Engineer: The surface our binder covers on RutF, an Arthrobacter NADH-FMN oxidoreductase, combines strands, loops and a small alanine-rich helix.

The target is MTVQVQAPRLTSDFKAAFGGHPAGVAIIAAESDTGPVGITASSVASVSAEPPLLAFSLAANSGSAAALAAADSVVVHLLTAADRDLARIFADSRSERFTDAMAWSRMETGEPLLVHGGYSLRCTVLSRTPAGGSLLLAAEVIEIISPDAVGAPMVYHSRSFHWLGEHSVLGA

The starting 68-residue minibinder is MSDDSDSSYGYGQLEYESPEEVMLSARAQRMVEAEVRAAGGRMSLVEQLRLFARILLRLRREYRERNR

Backbone model:
């Protein structure tokens, strides 16, 4: 339980600050006792290369996020610009996910794996730390599935998805 | 598509949650808290997360049936 000592202005300033900060986009997925679950996240960060560690946060007060936070292993899908529609599906709690019409499969180890344009990272969860109304998870990457070809990166900014390419290179 | 809710915006996950979902989540959380008390506080974090997910799934189903 977190004691909130907050002014309404600080919370709104925080939201404004991070609303303007661009982020990469991932889908984090896992098997659970309620079936496969997944959610679109903008908090995935690399932590260490050796050992290979990453971290992310979940607001564990939604059913998908709670089930995901409880999983011992997850797959982190690092999305590309081609994956915008997939990102939208996993960002709306009303959307059906993991349907027969979607391109996905189960790994031999049980985790759901989405077909997408980027890297897929199979991870074991190392820790779950309460942080305000969220959980901060640290995980070790134990398998990487590489794409055949590198796609254009996708960026989330100002409530919209963007892509990086020649048009956005700085230094002309 | 974007929407006016900022409940998940910029906080590490991107998820729209309707007012109905927020209400159901709050109910599920209270039910989990009651179960923790009944268990004398001996329910692990992972057990609580799993219970929350199951309760919320049930509450969603019941809500849809009542509001058809």
């Amino acid at each position: 339980m977190t004691v909130q000592v907050q002014a309404p202005r600080l919370t709104s300033d925080f939201k404004a600050a991070f609303g303007g900060h661009p982020a990469g986009v991932a889908i984090i997925a896992a098997e659970s006792d309620t079936g496969p679950v997944g959610i679109t996240a903008s908090s995935v960060a690399s932590v260490s290369a050796e050992p290979p560690l990453l971290a992310f946060s979940l607001a564990a007060n939604s059913g998908s996020a709670a089930a995901l936070a409880a999983a011992d292993s997850v797959v982190v899908h690092l999305l590309t610009a081609a994956d915008r529609d997939l990102a939208r599906i996993f960002a709306d709690s009303r959307s059906e996910r993991f349907t027969d019409a979607m391109a996905w499969s189960r790994m031999e180890t049980g985790e759901p794996l989405l077909v997408h344009g980027g890297y897929s990272l199979r991870c074991t969860v190392l820790s779950r730390t309460p942080a305000g109304g969220s959980l901060l998870l640290a995980a070790e990457v134990i398998e990487i599935i590489s794409p055949d070809a590198v796609g254009a990166p996708m960026v989330y900014h100002s409530r919209s998805f963007h892509w990086l390419g020649e048009h956005s290179v700085l230094g002309a | 598509m974007s929407d006016d809710s900022d409940s998940s915006y910029g906080y590490g996950q991107l998820e729209y949650e309707s007012p109905e979902e927020v209400m159901l989540s709050a109910r599920a959380q209270r039910m989990v808290e009651a179960e923790v008390r009944a268990a004398g506080g001996r329910m692990s974090l992972v057990e609580q997360l799993r219970l929350f997910a199951r309760i919320l799934l049930r509450l969603r189903r019941e809500y849809r049936e009542r509001n058809r």

How do they meet?

Analyst: Binder residues 11 to 16 run along the target as a loop, making backbone hydrogen bonds, while the binder's third helix covers that small helix. All structures and outcomes here are computed predictions, not measurements. Mutations are always in the binder, and the residues they touch are the target's.

Engineer: Round one is Gly10→Val, at a loop position without steady contact. What happens?

Analyst: It is predicted to be harmless, leaving the baseline unchanged. Valine reaches target Phe14 and Lys15, but binder Tyr11 loses Lys15 and binder Leu56 loses Ser62, so gains and losses may cancel.

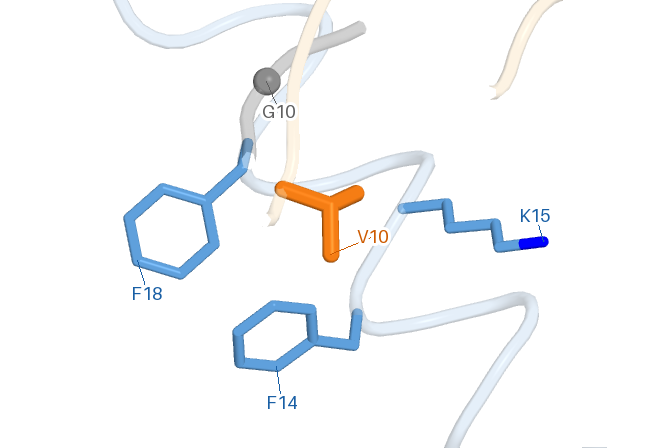
Gly10→Val beside target Phe14 and Lys15, with the old side chain gray, the new orange and target residues blue. In every panel, a dashed line is a polar contact in that particular model; some don't hold up in repeat predictions, and the text doesn't count them.

Engineer: Next come Ser2→Tyr, Asp3→Asn, Leu49→Val and Leu57→Met. The first two have no steady partners; Leu49 rests against Ala66, Ala69, Ala70 and Leu135, and Leu57 against Thr34.

Analyst: Predicted affinity is far lower, with no reliable pose. Shorter valine may underfill that hydrophobic patch, though the mutations aren't separated.

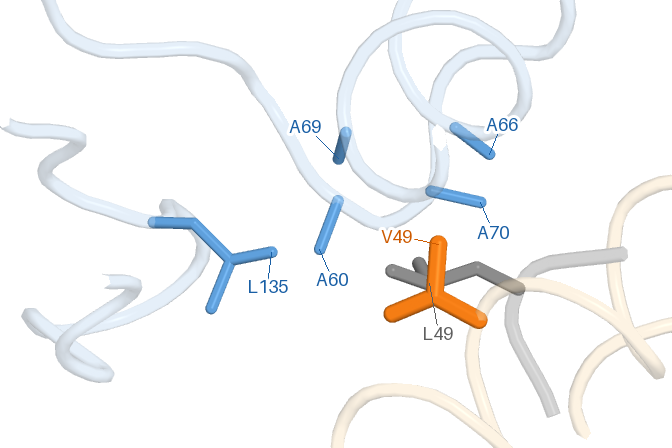
Leu49→Val with target Ala66, Ala69, Ala70 and Leu135.

Engineer: What about Asp4→Ser, Asp6→Glu, Ser25→Ala and Leu57→Lys? Asp4 has no steady contact, Asp6 grazes Lys15 and Arg159, Ser25 hydrogen-bonds to Asn61's backbone, and Leu57 meets Thr34.

Analyst: They are expected to hurt, and the binder's placement becomes uncertain. Losing the serine hydroxyl or putting charge at 57 could contribute.

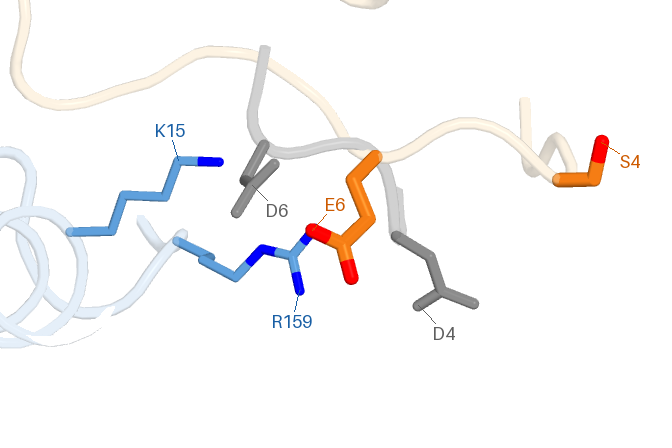
Asp4→Ser and Asp6→Glu, laid onto the earlier pose, with target Lys15 and Arg159.

Engineer: Round four combines Tyr9→Phe, Glu17→Leu, Phe52→Trp and Ala53→Lys. Tyr9 brushes Tyr156; Glu17 brushes Asn61, Ser62 and Ser93. Phe52 covers Asn61 through Gly63 plus Ala66, and Ala53 faces Gly63 and Ala67.

Analyst: This variant is predicted to bind much more weakly and has no dependable pose. Larger side chains at 52 and 53 might push the helices apart.

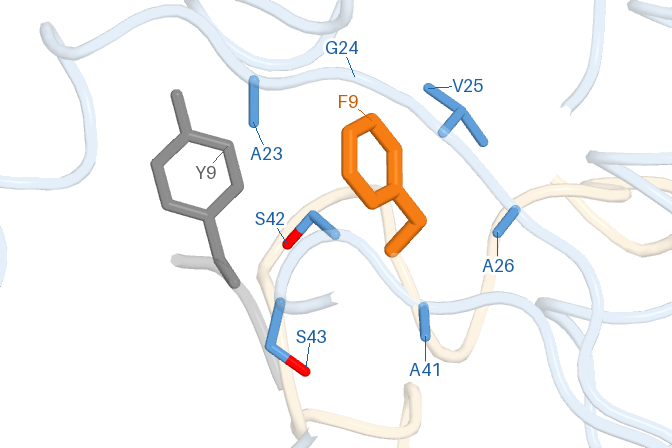
Tyr9→Phe, laid onto the earlier pose, with target Ala41, Ser42 and Ser43.

Engineer: And Asp6→Glu alone, at that light contact with Lys15 and Arg159?

Analyst: Predicted affinity is about the same, so the baseline stays. Glutamate keeps the charge and still grazes Lys15. Round three's loss therefore probably involves its other mutations.

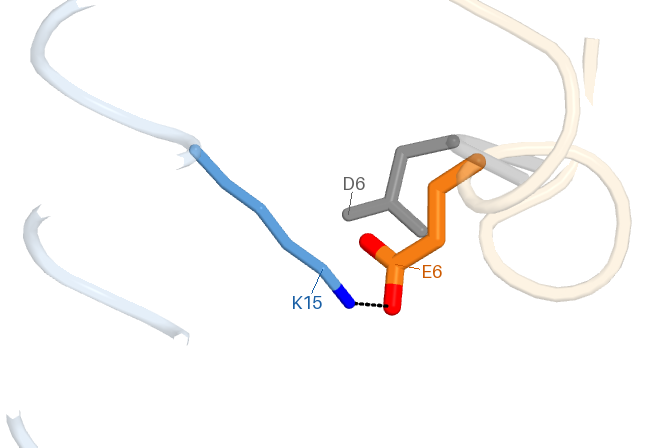
Asp6→Glu near target Lys15.

Engineer: Then Asp3→Glu with Glu21→Arg? Asp3 has no regular partner, and Glu21 only skims Ser93.

Analyst: The pair is expected to reduce affinity, and no convincing pose emerges. Such sparse contacts don't explain it, though a positive charge near target Arg94 could be unfavorable.

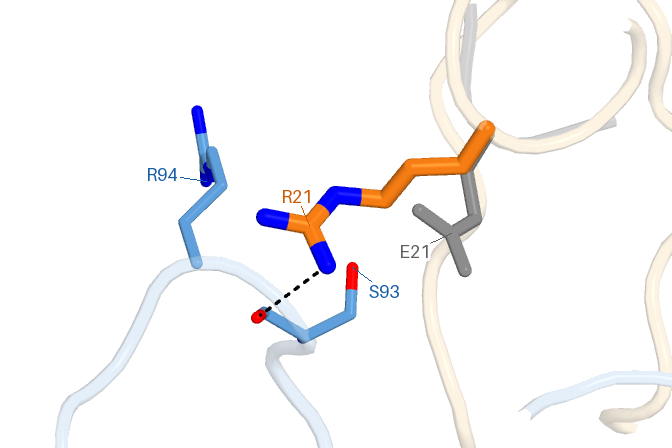
Glu21→Arg with target Ser93 and Arg94.

Engineer: Round seven has Ser5→Asn, Gln13→Asn, Tyr16→Pro and Ala38→Lys. Ser5 and Ala38 lack steady contacts. Gln13 touches Ile39, Leu58 and Ala59, bonding to Ala59's backbone. Tyr16 pairs its backbone with Ala91 and Ser93 and leans on Arg94.

Analyst: The set is predicted to be harmful, leaving the pose unresolved. Proline is a plausible cause, since it lacks the amide hydrogen used in backbone pairing.

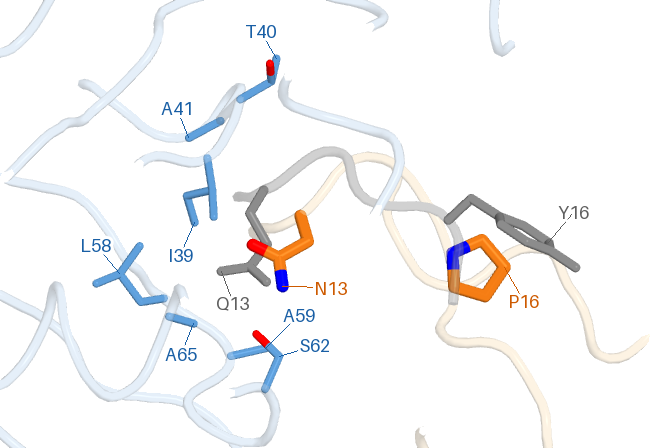
Gln13→Asn and Tyr16→Pro with target Ile39, Leu58 and Ala59.

Engineer: Consider Asp3→Glu, Tyr11→Ser, Leu14→Ile and Val46→Phe. Asp3 is unengaged. Tyr11 contacts Phe14 and Lys15, with a backbone bond to Ser57. Leu14 pairs with Thr40's backbone and nestles among Thr40, Ser42, Tyr156 and Phe161. Val46 meets Ala70 and Arg128.

Analyst: Predicted affinity is lower, without a trustworthy pose. Removing a ring, moving a branch and adding bulk could each spoil the fit.

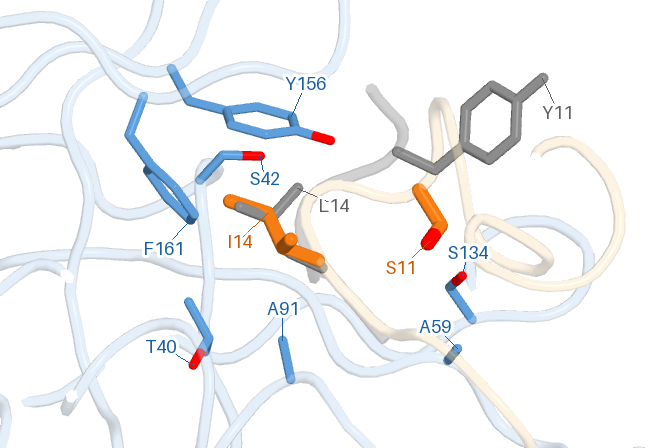
Leu14→Ile and Tyr11→Ser with target Thr40, Ser42, Tyr156 and Phe161.

Engineer: How about Gln13→Met and Ala53→Leu? Gln13 has its bond to Ala59, and Ala53 lies against Gly63 and Ala67.

Analyst: They are expected to hurt badly, and the binder finds no clear position. Methionine cannot replace the amide's hydrogen bond, and leucine may crowd the target helix, as lysine might in round four.

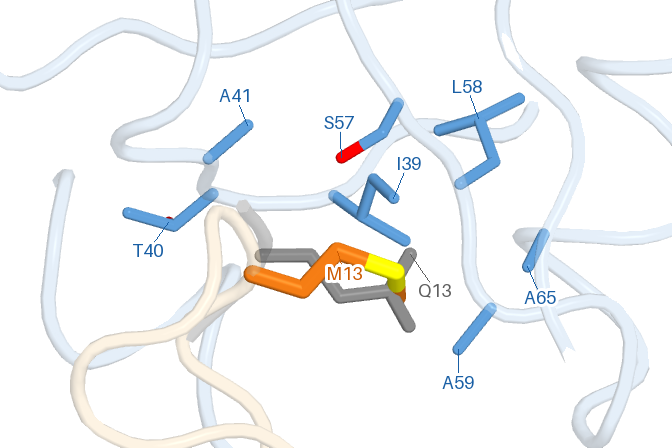
Gln13→Met with target Ile39, Leu58 and Ala59.

Engineer: Round ten is Glu17→Ile, where glutamate lightly touches Asn61, Ser62 and Ser93.

Analyst: This is expected to enhance affinity and becomes the baseline. Isoleucine touches the same residues just as lightly, but binder Gln13 gains a hydrogen bond to Asn61 and binder Ser18 reaches Arg94, while binder Phe52 loses Asn61 and Gly63. Perhaps an uncharged, beta-branched residue settles the loop.

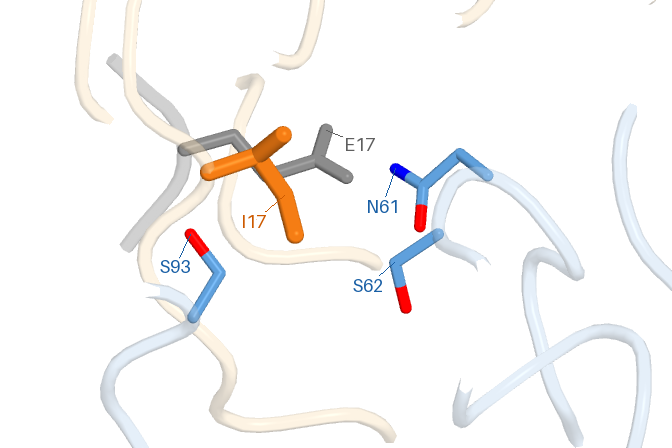
Glu17→Ile with target Asn61, Ser62 and Ser93.

Engineer: Now Asp6→Ile, Leu14→Val, Tyr16→Trp and Arg50→Lys. In this baseline Asp6 forms a salt bridge with Arg159, Leu14 contacts Thr40 through Ser42 and Tyr156, Tyr16 lies along Ala91 through Arg94, and Arg50 skims Asp33, Ala70 and Asp72.

Analyst: The variant is predicted to bind more weakly. Backbone pairing survives, but the salt bridge goes, valine misses Ala41, tryptophan misses Asp92, and binder Gln13 releases Asn61. These losses may add up.

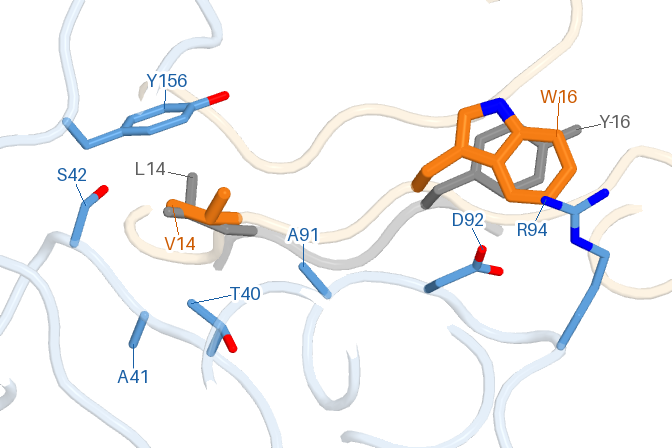
Leu14→Val and Tyr16→Trp with target Ala41, Tyr156, Asp92 and Arg94.

Engineer: What of Gly12→Ala, Leu14→Val, Ala53→Pro and Leu56→Pro? Gly12 pairs with the backbone of Ser42 and Ser43, Leu14 sits by Thr40 and Tyr156, Ala53 touches Ala67, and Leu56 touches Ser62.

Analyst: They are predicted to be very harmful, with no credible pose. The prolines probably disrupt the binder's helix, and a methyl at 12 may obstruct pairing.

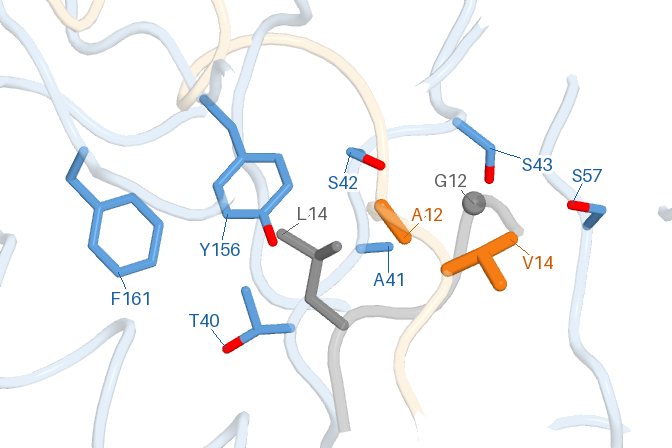
Leu14→Val and Gly12→Ala, laid onto the earlier pose, with target Thr40, Ser42 and Ser43.

Engineer: And Leu14→Gln by itself, in the pocket lined by Thr40, Ala41, Ser42 and Tyr156?

Analyst: Predicted affinity is much lower, and no stable placement appears. Here one mutation is responsible. Glutamine probably buries a polar amide without suitable partners, where leucine offers a hydrophobic fit.

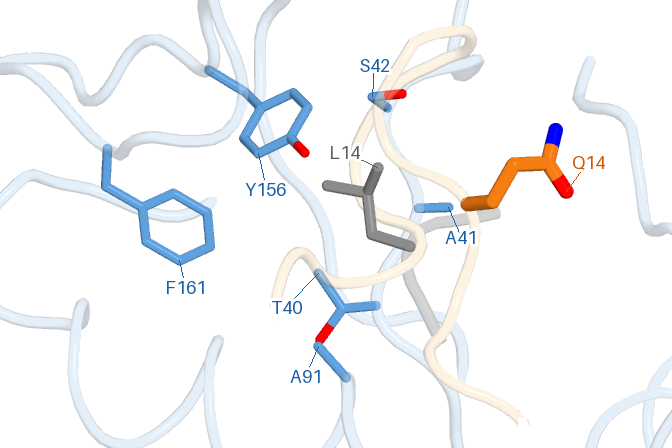
Leu14→Gln, laid onto the earlier pose, with target Thr40, Ser42, Tyr156 and Phe161.

Engineer: Round fourteen brings Gly12→Asp, Gln13→Ala, Glu15→Tyr and Ile17→Glu. Gly12 bonds to Ser42 and Ser43, and Gln13 to Ala59 and Asn61. Glu15 hydrogen-bonds to Ser62 and forms a salt bridge with Arg97, while Ile17 grazes Asn61, Ser62 and Ser93.

Analyst: The combination is expected to reduce affinity. Aspartate loses the backbone bonds, alanine has no steady contact, and tyrosine reaches Phe90 but gives up glutamate's polar interactions. Binder Leu14 also unpairs from Thr40. The loop's bonding network seems to unravel, and round ten's mutation is undone too.

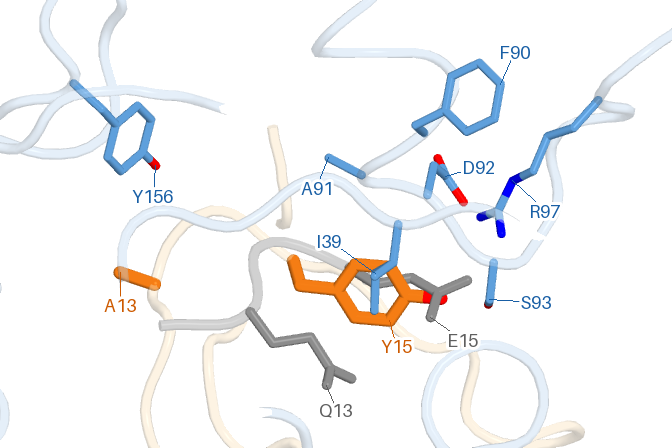
Glu15→Tyr and Gln13→Ala with target Ile39, Phe90, Ala91 and Arg97.

Engineer: Next are Tyr9→Trp and Leu56→Ala. Tyr9 brushes Ala91 and Arg159, and Leu56 rests on Ser62.

Analyst: The pair is predicted to be helpful and is carried forward. Tryptophan settles against Tyr156, while alanine only grazes Gly63. Binder Ala53 gains Gly63 and Ala66, and binder Arg50 bonds to Ala70's backbone, though binder Leu57 leaves Thr34. A broader ring, a closer-seated helix or both could explain it.

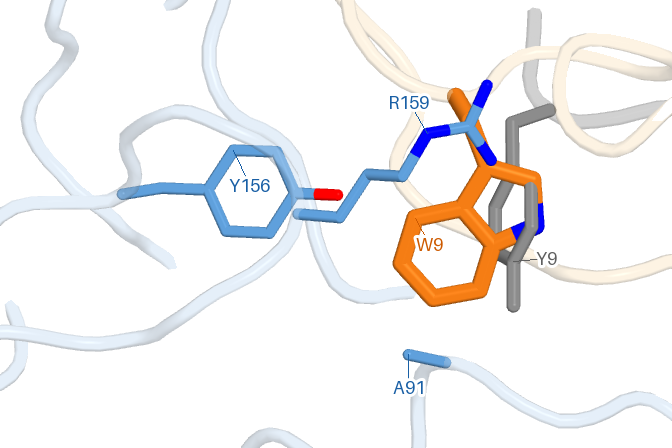
Tyr9→Trp with target Ala91, Tyr156 and Arg159.

Engineer: What about Gln13→Asn, Ser18→Pro, Leu57→Phe and Arg60→Lys? Gln13 touches Ile39 and bonds to Ala59 and Asn61. Ser18 meets Arg94 and makes a backbone bond to Ser93, Leu57 now touches Gly63, and Arg60 skims Ser64 and Ser93.

Analyst: This variant is predicted to bind more tightly and becomes the baseline. Asparagine keeps the Ala59 bond and contacts Leu58, proline stays against Arg94, phenylalanine spans Thr34, Val37, Gly63 and Ser64, and lysine bonds to Ser93's backbone. Wider coverage may outweigh lost bonds, including binder Gly12's to Ser43, but no mutation is isolated. Asparagine's presence suggests it wasn't round seven's main problem.

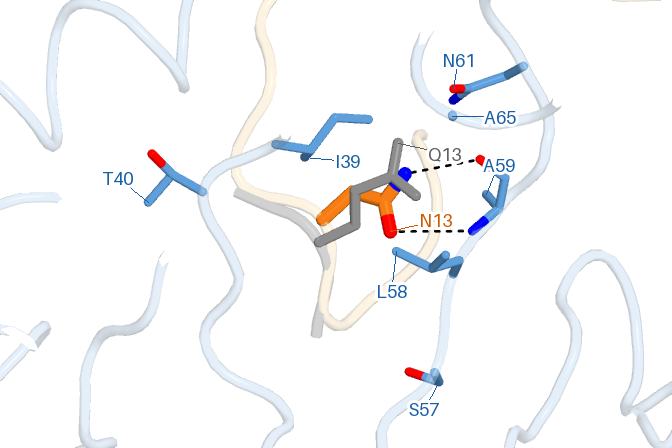
Gln13→Asn with target Leu58, Ala59 and Asn61.

Engineer: Which design is best overall?

Analyst: That one, with Tyr9→Trp, Gln13→Asn, Glu17→Ile, Ser18→Pro, Leu56→Ala, Leu57→Phe and Arg60→Lys. Its modelled interface is confident, and its predicted affinity is far higher than the start's.

Its sequence is MSDDSDSSWGYGNLEYIPPEEVMLSARAQRMVEAEVRAAGGRMSLVEQLRLFARIAFRLKREYRERNR

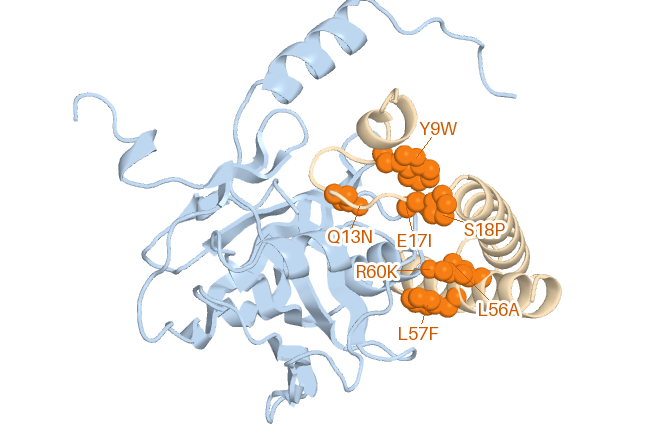
The whole final complex, target pale blue and binder pale orange, with side chains differing from the start as orange spheres.

Engineer: So what does this target want from a binder?

Analyst: The predictions favor a loop that pairs its backbone with target Thr40, Ser42, Ala91 and Ser93. In that loop they favor glycine at 12, an amide at 13 for target Ala59, leucine at 14 beside target Tyr156, glutamate at 15 for target Ser62 and Arg97, tyrosine at 16 against target Arg94, and isoleucine over glutamate at 17. On the binder's helix, they favor hydrophobic Leu49, Phe52 and Phe57 around a small Ala53, with Arg54 forming a salt bridge to target Asp33.

The clearest thing to avoid is a polar residue like glutamine at 14. Bulk at 12 or 53, and proline at 16 or within the contacting helix, also look unfavorable, though that evidence comes only from combined mutations.